The starting design was a 64-residue minibinder that lay against phosphatase NudJ from Gammaproteobacteria, making most of its contacts through its first helix and the loop that followed.

Target sequence: MSYRSGQFWQPDVTVATVVERDGLLLMVEERVAGNAVFNQPAGHLEPDESIVQAAIRETLEETGWQVEPQAFIGAYQWAAPESGRHYLRMAFAAAPVAHVPERGLDEGIIAAHWLSPDAIQALSERHRSPLVWRTVRDYLDGRRHPLSILQSL

Starting design: NEPLPGETPDERRQRLMRADLKVLAILIEGNRRAVAAGIPTPAEDRVAVARAKRMRRDILEKYQ

Predicted starting complex, target first:
């Protein structure tokens, strides 16, 4: 039995990846309401994919990097004060595998950047949300869960 | 981006320009480190860095 859309309140389910190479983390600069802001590669879960598949897809679409998720960092709930939207972010640690030749960035993406954690912290006034730094901090603190904690039945 | 209490229009312009300079410096240094580490820098990233360097130079020349 399937449930019809809109019968229950639903949060915005998103994925995000922390991708590290040589002490630098992969970040996305995007235009939101005319402002340049910084986030991990991130986006909404879509129909007909697992959350792990969404993490791979969003990272590729936003940065051109193929990645392999290695661990689940955590699930984060945040109610955005201005919009009232309720986000459920599922964050992954992922290894960069390869950069795919340029095929255009998603609408609204200015550029991808490799930044040290200190540089990311220094950009705090331009973070897309409080989830940006929380995700970095928990990653650096070693928060890792096996991907098997997430099941796609 | 809104004026701070008691802030003149010129003080606001200077504050926003200093914030922009901070962001530009961070992005330029990030690219330098990524290149030094052998991380691929695709064409769009090279264009973005060149633009950032130009913007920073222009701001600094205006406030000599």

On that helix, Val23, Ile26 and Leu27 covered a largely hydrophobic target patch formed by Phe38, His113, Leu115, Ala119, Ala122 and Leu123, while Asp20 made a salt bridge with the target's Arg126. Farther along, the binder's Ala34 and loop residue Ile39 rested on the target's Trp114. The second helix reached the target's His99 through Pro42.

Every structure and outcome here was computed, and none comes from a binding measurement.

## Design 1: positions 40 and 51

With P40L+R51K, computed binding went up. Loop residue Pro40 had rested on the target's Trp65, whereas leucine brushed His99 and Trp114. On the second helix, Lys51 hydrogen-bonded to the backbone of the target's Ile110, which arginine had only grazed. The binder's Glu44 also gained a hydrogen bond to His99, while Lys22 and Pro42 lost their packing. The new polar contacts may have helped, but neither substitution could be credited alone. This design became the parent.

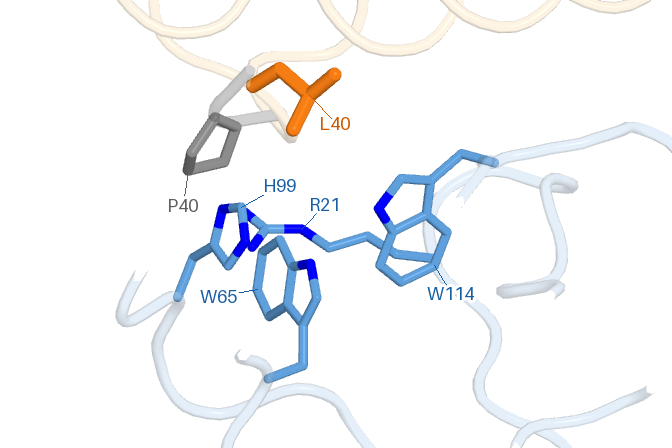
P40L near the target's Trp65, His99 and Trp114, with the old side chain gray, the new one orange and target residues blue. The close-ups each come from a single predicted structure, whose polar contacts are dashed; the text goes by what most predictions agree on, which may be fewer bonds.

## Design 2: positions 31 and 33

N31Q+R33Q left computed binding about level. On the first helix, Gln31 gave up asparagine's faint contact with the target's Trp114, and Gln33 lay against the target's Leu24 as arginine had. That packing apparently did not require a positive charge. The parent was kept.

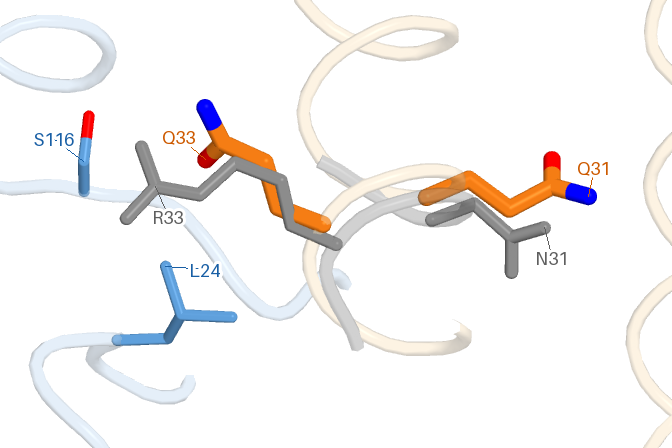
R33Q and N31Q, with the target's Leu24 and Ser116.

## Design 3: positions 27 and 44

L27I+E44Q was predicted to leave the complex about as stable as before. Ile27, a hydrophobe of leucine's size, held the target's Phe38 and His113 but missed Leu115. On the second helix, Gln44 preserved glutamate's hydrogen bond to the target's His99, which a neutral amide can also make. Neither substitution was carried forward.

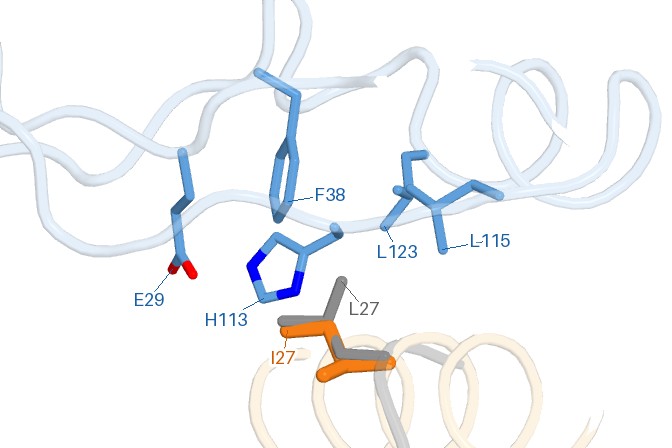
L27I among the target's Phe38, His113 and Leu115.

## Design 4: positions 27 and 37

Computed binding fell sharply with L27N+A37V, and the design was dropped. No reliable pose emerged, so only the old contacts offered clues. Asparagine put a polar amide where Leu27 had met the target's Phe38, His113 and Leu115. Valine, branched and less suited to a helix, replaced the small Ala37 beside the target's Asp22. Either could have been responsible.

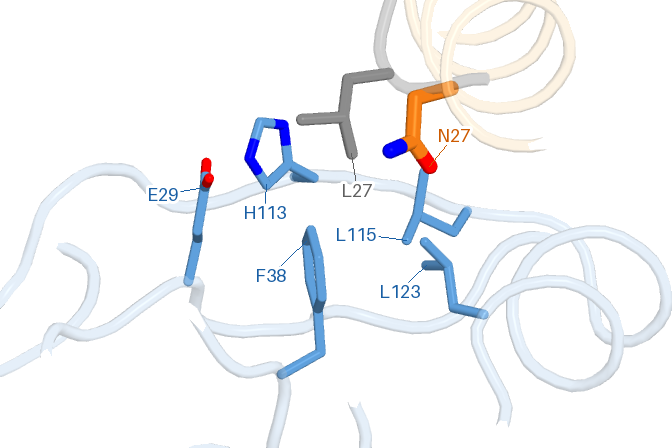
L27N, with the target's Phe38, His113 and Leu115.

## Design 5: positions 27 and 44

L27M+E44N was predicted to destabilize the complex severely. Met27 retained the target's Phe38 and His113 and lost Leu115, while the shorter Asn44 lost hold of His99. Isoleucine had also missed Leu115 without evident penalty, so that loss was an unlikely explanation. Methionine's flexibility or the missing His99 contact may have mattered, though the contacts hardly explained so large a drop. The parent stayed.

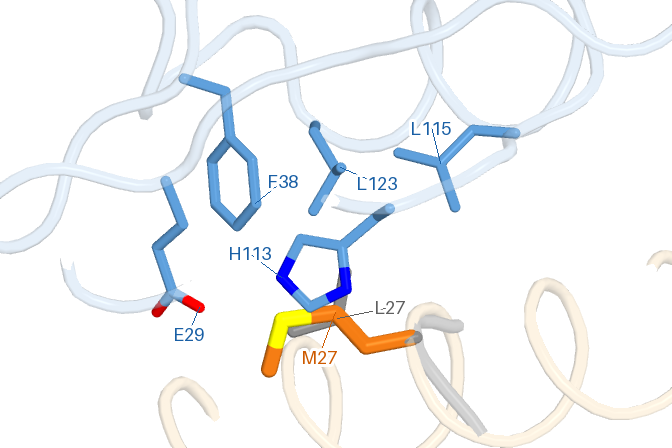
L27M beside the target's Phe38, His113 and Leu115.

## Design 6: positions 40 and 44

For L40F+E44S, computed binding went down. Phe40 packed on the target's His99 and Trp114 more fully than leucine had, but Ser44 made no lasting contact, and the binder's Ala34 came off Trp114. The added aromatic surface apparently did not offset those losses, and the design was set aside.

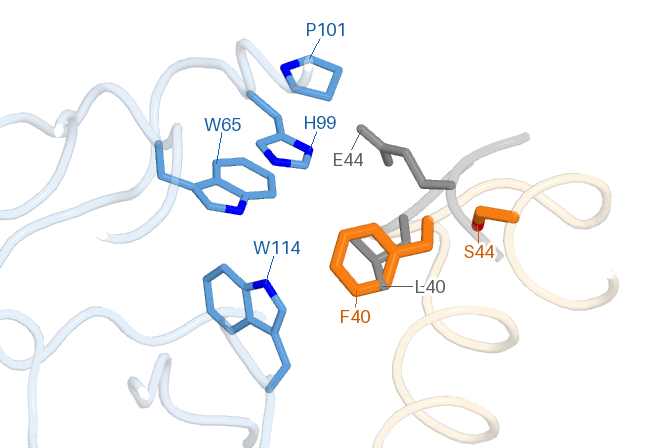
L40F and E44S near the target's His99, Pro101 and Trp114.

## Design 7: positions 30 and 37

G30I+A37R was predicted to be strongly destabilizing and was discarded. The model could not place the binder with confidence. In the parent, Gly30 on the first helix passed close to the target's Leu24, Trp114 and Leu115, probably leaving little room for isoleucine. Arg37 might have paired with the target's Asp22, but it also added bulk where alanine already touched the surface.

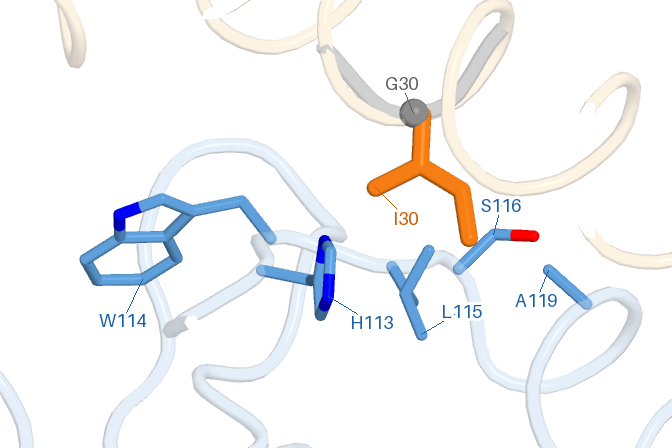
G30I laid onto the parent's pose, with the target's Trp114, Leu115 and Ser116.

## Design 8: positions 44 and 55

E44D+M55R was predicted to stabilize the complex. Asp44 gave up glutamate's hydrogen bond and only skimmed the target's His99 and Pro101. Farther along the second helix, Arg55 formed a salt bridge with the target's Glu29, which methionine had scarcely reached. The new charge pair was the likelier source of the gain, although it was not tested alone. Both substitutions passed into the new parent.

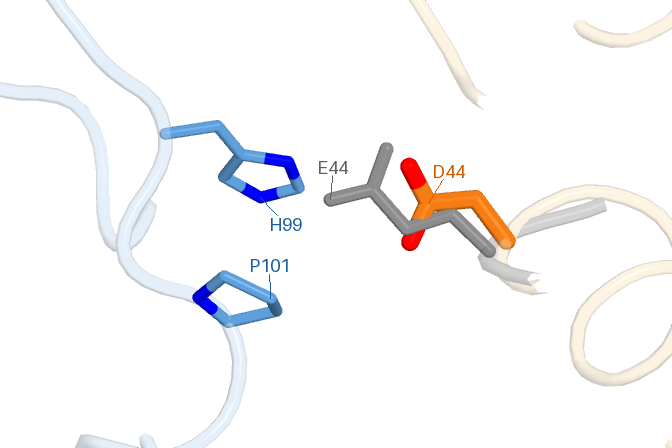
E44D beside the target's His99 and Pro101.

## Design 9: positions 20 and 53

Computed binding held steady with D20E+K53E. The longer Glu20 kept only a glancing contact with the target's Arg126 in place of aspartate's salt bridge, suggesting that this pairing was not decisive. Position 53, on the second helix, stayed clear of the target with either charge. The parent was unchanged.

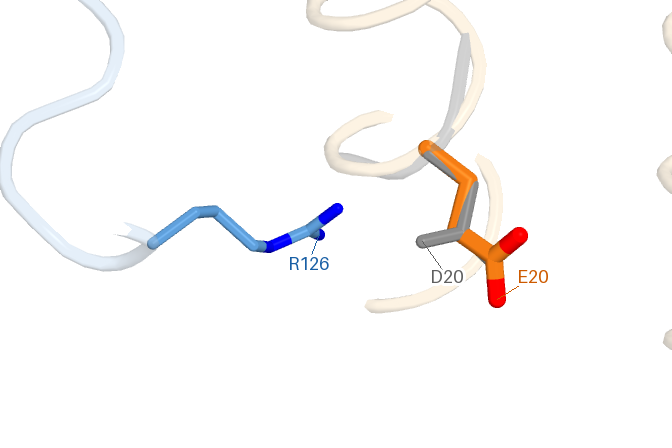
D20E next to the target's Arg126.

## Design 10: positions 27 and 38

L27N+G38W sent computed binding far down. The binder adopted a different pose, with Asn27 hydrogen-bonded to the target's Arg126 and away from the patch leucine had covered. Trp38 in the binder's loop made no steady contact, nor had glycine. A polar residue probably suited the hydrophobic patch poorly, though replacing a flexible glycine could also have strained the loop. Neither substitution was kept.

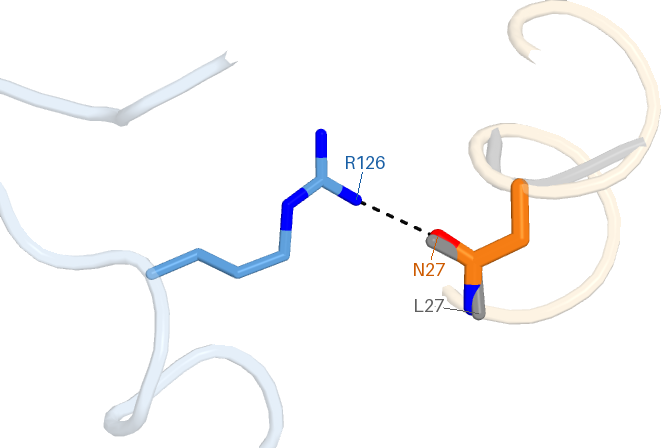
L27N and the target's Arg126, with the old binder laid onto the new pose.

## Design 11: positions 33 and 44

R33V+D44S was predicted to destabilize the complex, so the parent remained. Val33 still met the target's Leu24, but Ser44 lost even aspartate's light contacts. The binder's Ile26 gained the target's Ala122, while Ala34 and Ala37 left Trp114 and Asp22. Valine may have unsettled the end of the first helix, although serine at 44 had accompanied the loss of Ala34's packing before.

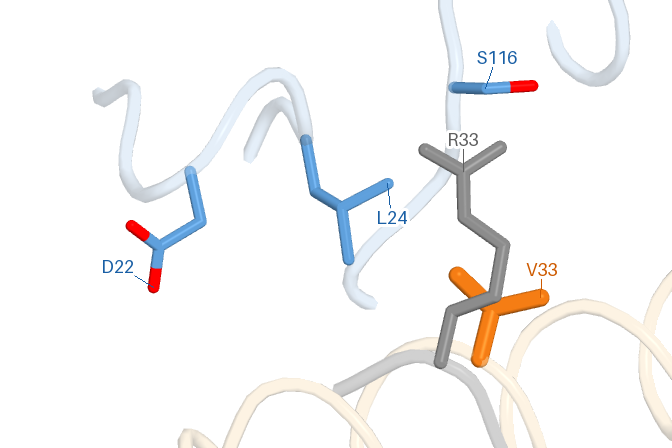
R33V near the target's Asp22, Leu24 and Ser116.

## Design 12: positions 23 and 27

Computed binding declined with V23W+L27T. On the first helix, Trp23 kept valine's contacts with the target's Leu123 and Arg126 but traded Phe38 for Glu125. The smaller, more polar Thr27 held Phe38 and His113 without Leu115. Extra packing by the binder's Ile26 and Arg55 did not compensate, perhaps because the hydrophobic patch was less well covered. The design was not retained.

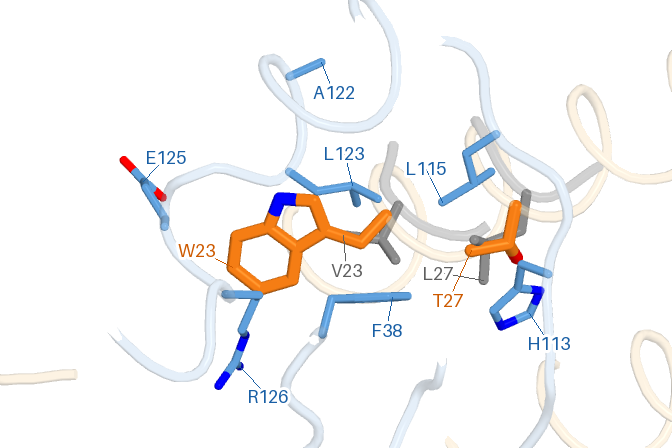
V23W and L27T, with the target's Phe38, His113, Leu115, Leu123, Glu125 and Arg126.

## Design 13: positions 26 and 33

I26F+R33K made little difference to computed binding. Phe26 added the target's Ala122 to isoleucine's contacts with Ala119 and Leu123, and Lys33 lay on Leu24 like arginine. The target's helical surface seemed to accommodate a larger hydrophobe without rewarding it. The parent was kept.

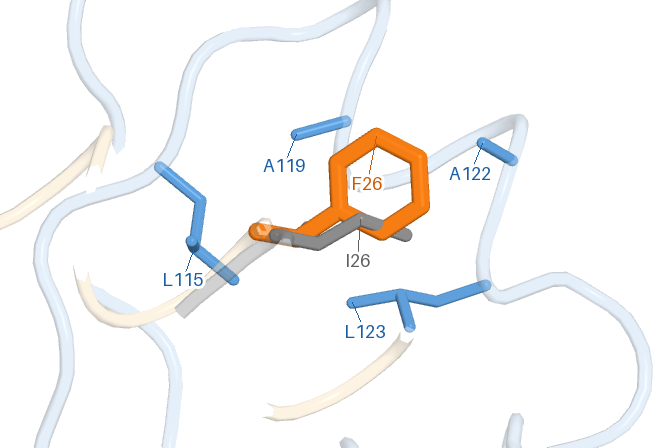
I26F against the target's Ala119, Ala122 and Leu123.

## Design 14: positions 27 and 39

A large destabilization was predicted for L27F+I39Y, which went no further. There was no dependable pose to inspect. Both substitutions put rigid rings into well-packed sites: Leu27 had sat against the target's Phe38, His113 and Leu115, and Ile39 among Arg21, Leu24, Trp65 and Trp114. Crowding at either was plausible.

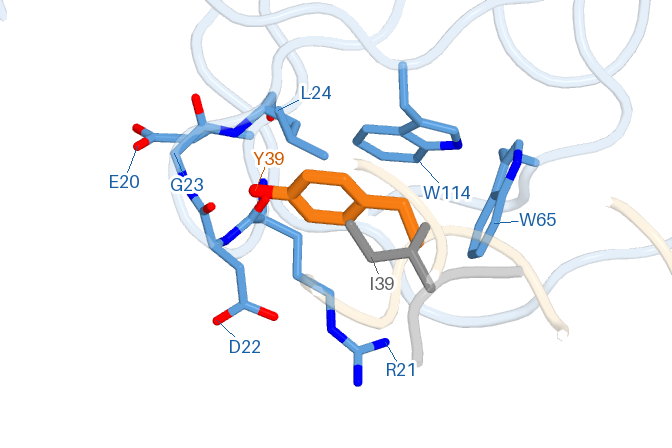
I39Y laid onto the parent's pose, among the target's Arg21, Leu24, Trp65 and Trp114.

## Design 15: positions 44 and 46

With D44E+R46A, computed binding was essentially unchanged. Glu44 restored the hydrogen bond to the target's His99, while nearby position 46 had no lasting target contact as arginine or alanine. The two acids thus looked interchangeable, supporting the inference that Arg55 had supplied the gain in design 8. The parent stood.

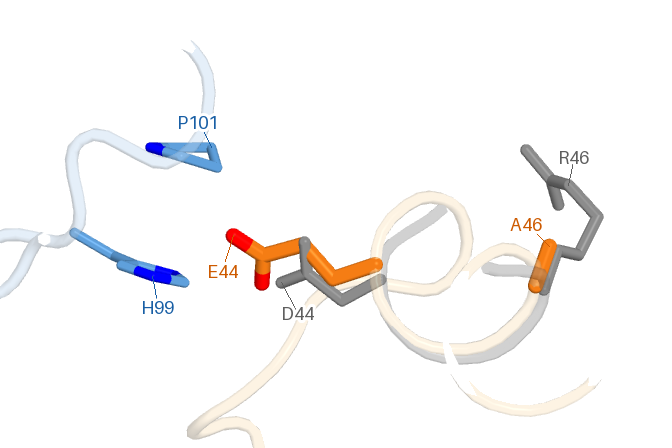
D44E and R46A, with the target's His99 and Pro101.

## Design 16: positions 39 and 55

I39R+R55E drove computed binding steeply down and was not carried forward. The binder's placement became uncertain, but both substitutions risked repulsion. Arg39 brought a positive charge into isoleucine's largely hydrophobic site beside the target's Arg21, and Glu55 replaced the salt-bridge partner of the target's Glu29 with another acid.

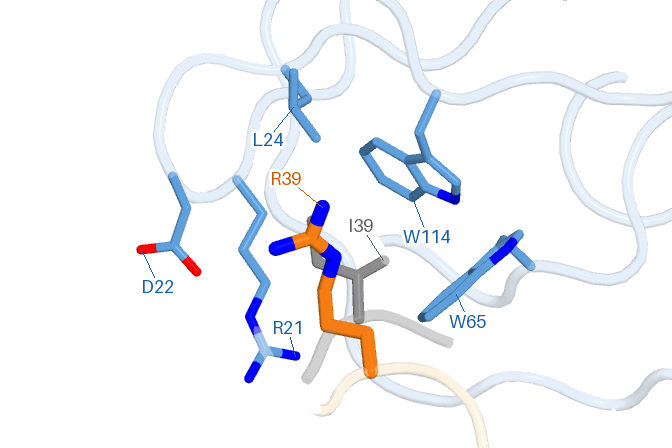
I39R laid onto the parent's pose, with the target's Arg21, Leu24, Trp65 and Trp114.

## Design 17: positions 37 and 40

A37D+L40M was predicted to destabilize the complex greatly. Asp37 still touched the target's Asp22, now setting two negative charges side by side. Met40 lost the packing leucine made on Trp114 in this parent, and the binder's Ala34 left that ring too. New contacts from the binder's Ile26 to Ala122 and Arg33 to the backbone of Asp22 did not make up the difference. Repulsion and lost packing probably both contributed, and the parent remained.

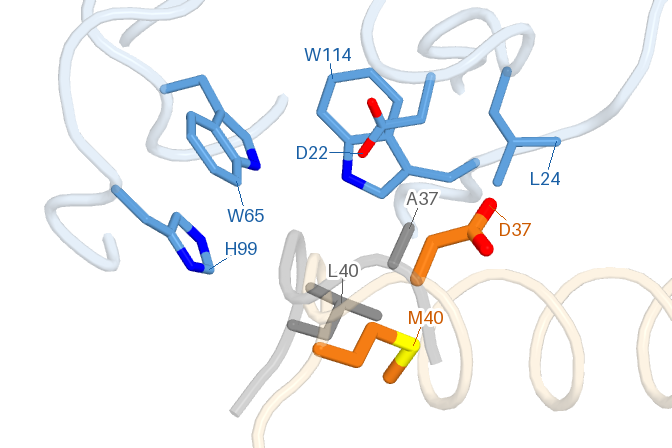
A37D and L40M near the target's Asp22, His99 and Trp114.

## The final design and what the target favors

The best was design 8, carrying P40L+R51K+E44D+M55R, with computed binding far above that of the start and a confidently predicted interface.

Final design: NEPLPGETPDERRQRLMRADLKVLAILIEGNRRAVAAGILTPADDRVAVAKAKRRRRDILEKYQ

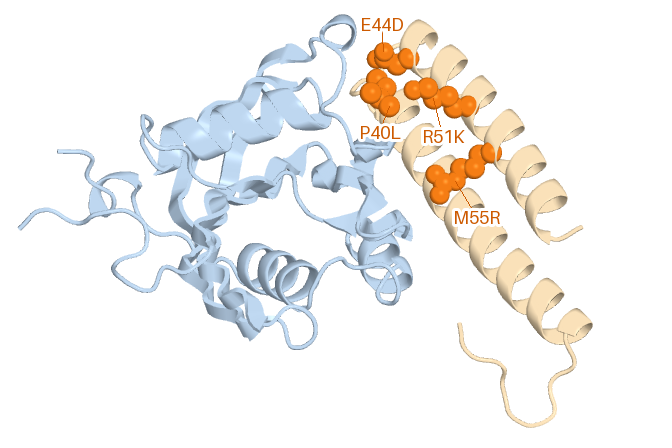
The whole final complex, with the target pale blue, the binder pale orange and side chains that differ from the start as orange spheres.

Because substitutions came in pairs, the preferences of single positions remain inferences. The predictions favored two hydrophobic anchors on the binder. Val23, Ile26 and Leu27 covered the target patch around Phe38, Leu115 and Leu123, with leucine or isoleucine suiting position 27 and room for phenylalanine at 26. Ala34, Ile39 and Leu40 gathered around the target's Trp114. Between and beside these anchors, small residues were favored at binder positions 30 and 37, while position 33 accepted arginine, lysine or glutamine against the target's Leu24.

Among the polar contacts, the predictions favored the binder's Arg55 opposite the target's Glu29, and aspartate, glutamate or glutamine at 44 near His99. The binder's Asp20 paired with the target's Arg126, but glutamate served about as well.

Designs fared worse in the predictions when they carried asparagine, threonine, methionine or phenylalanine at 27, tryptophan at 23 or 38, bulkier residues at 30, 37 or 39, or serine or asparagine at 44. So did those that loosened the packing on the target's Trp114 or set an acid opposite its Asp22 or Glu29.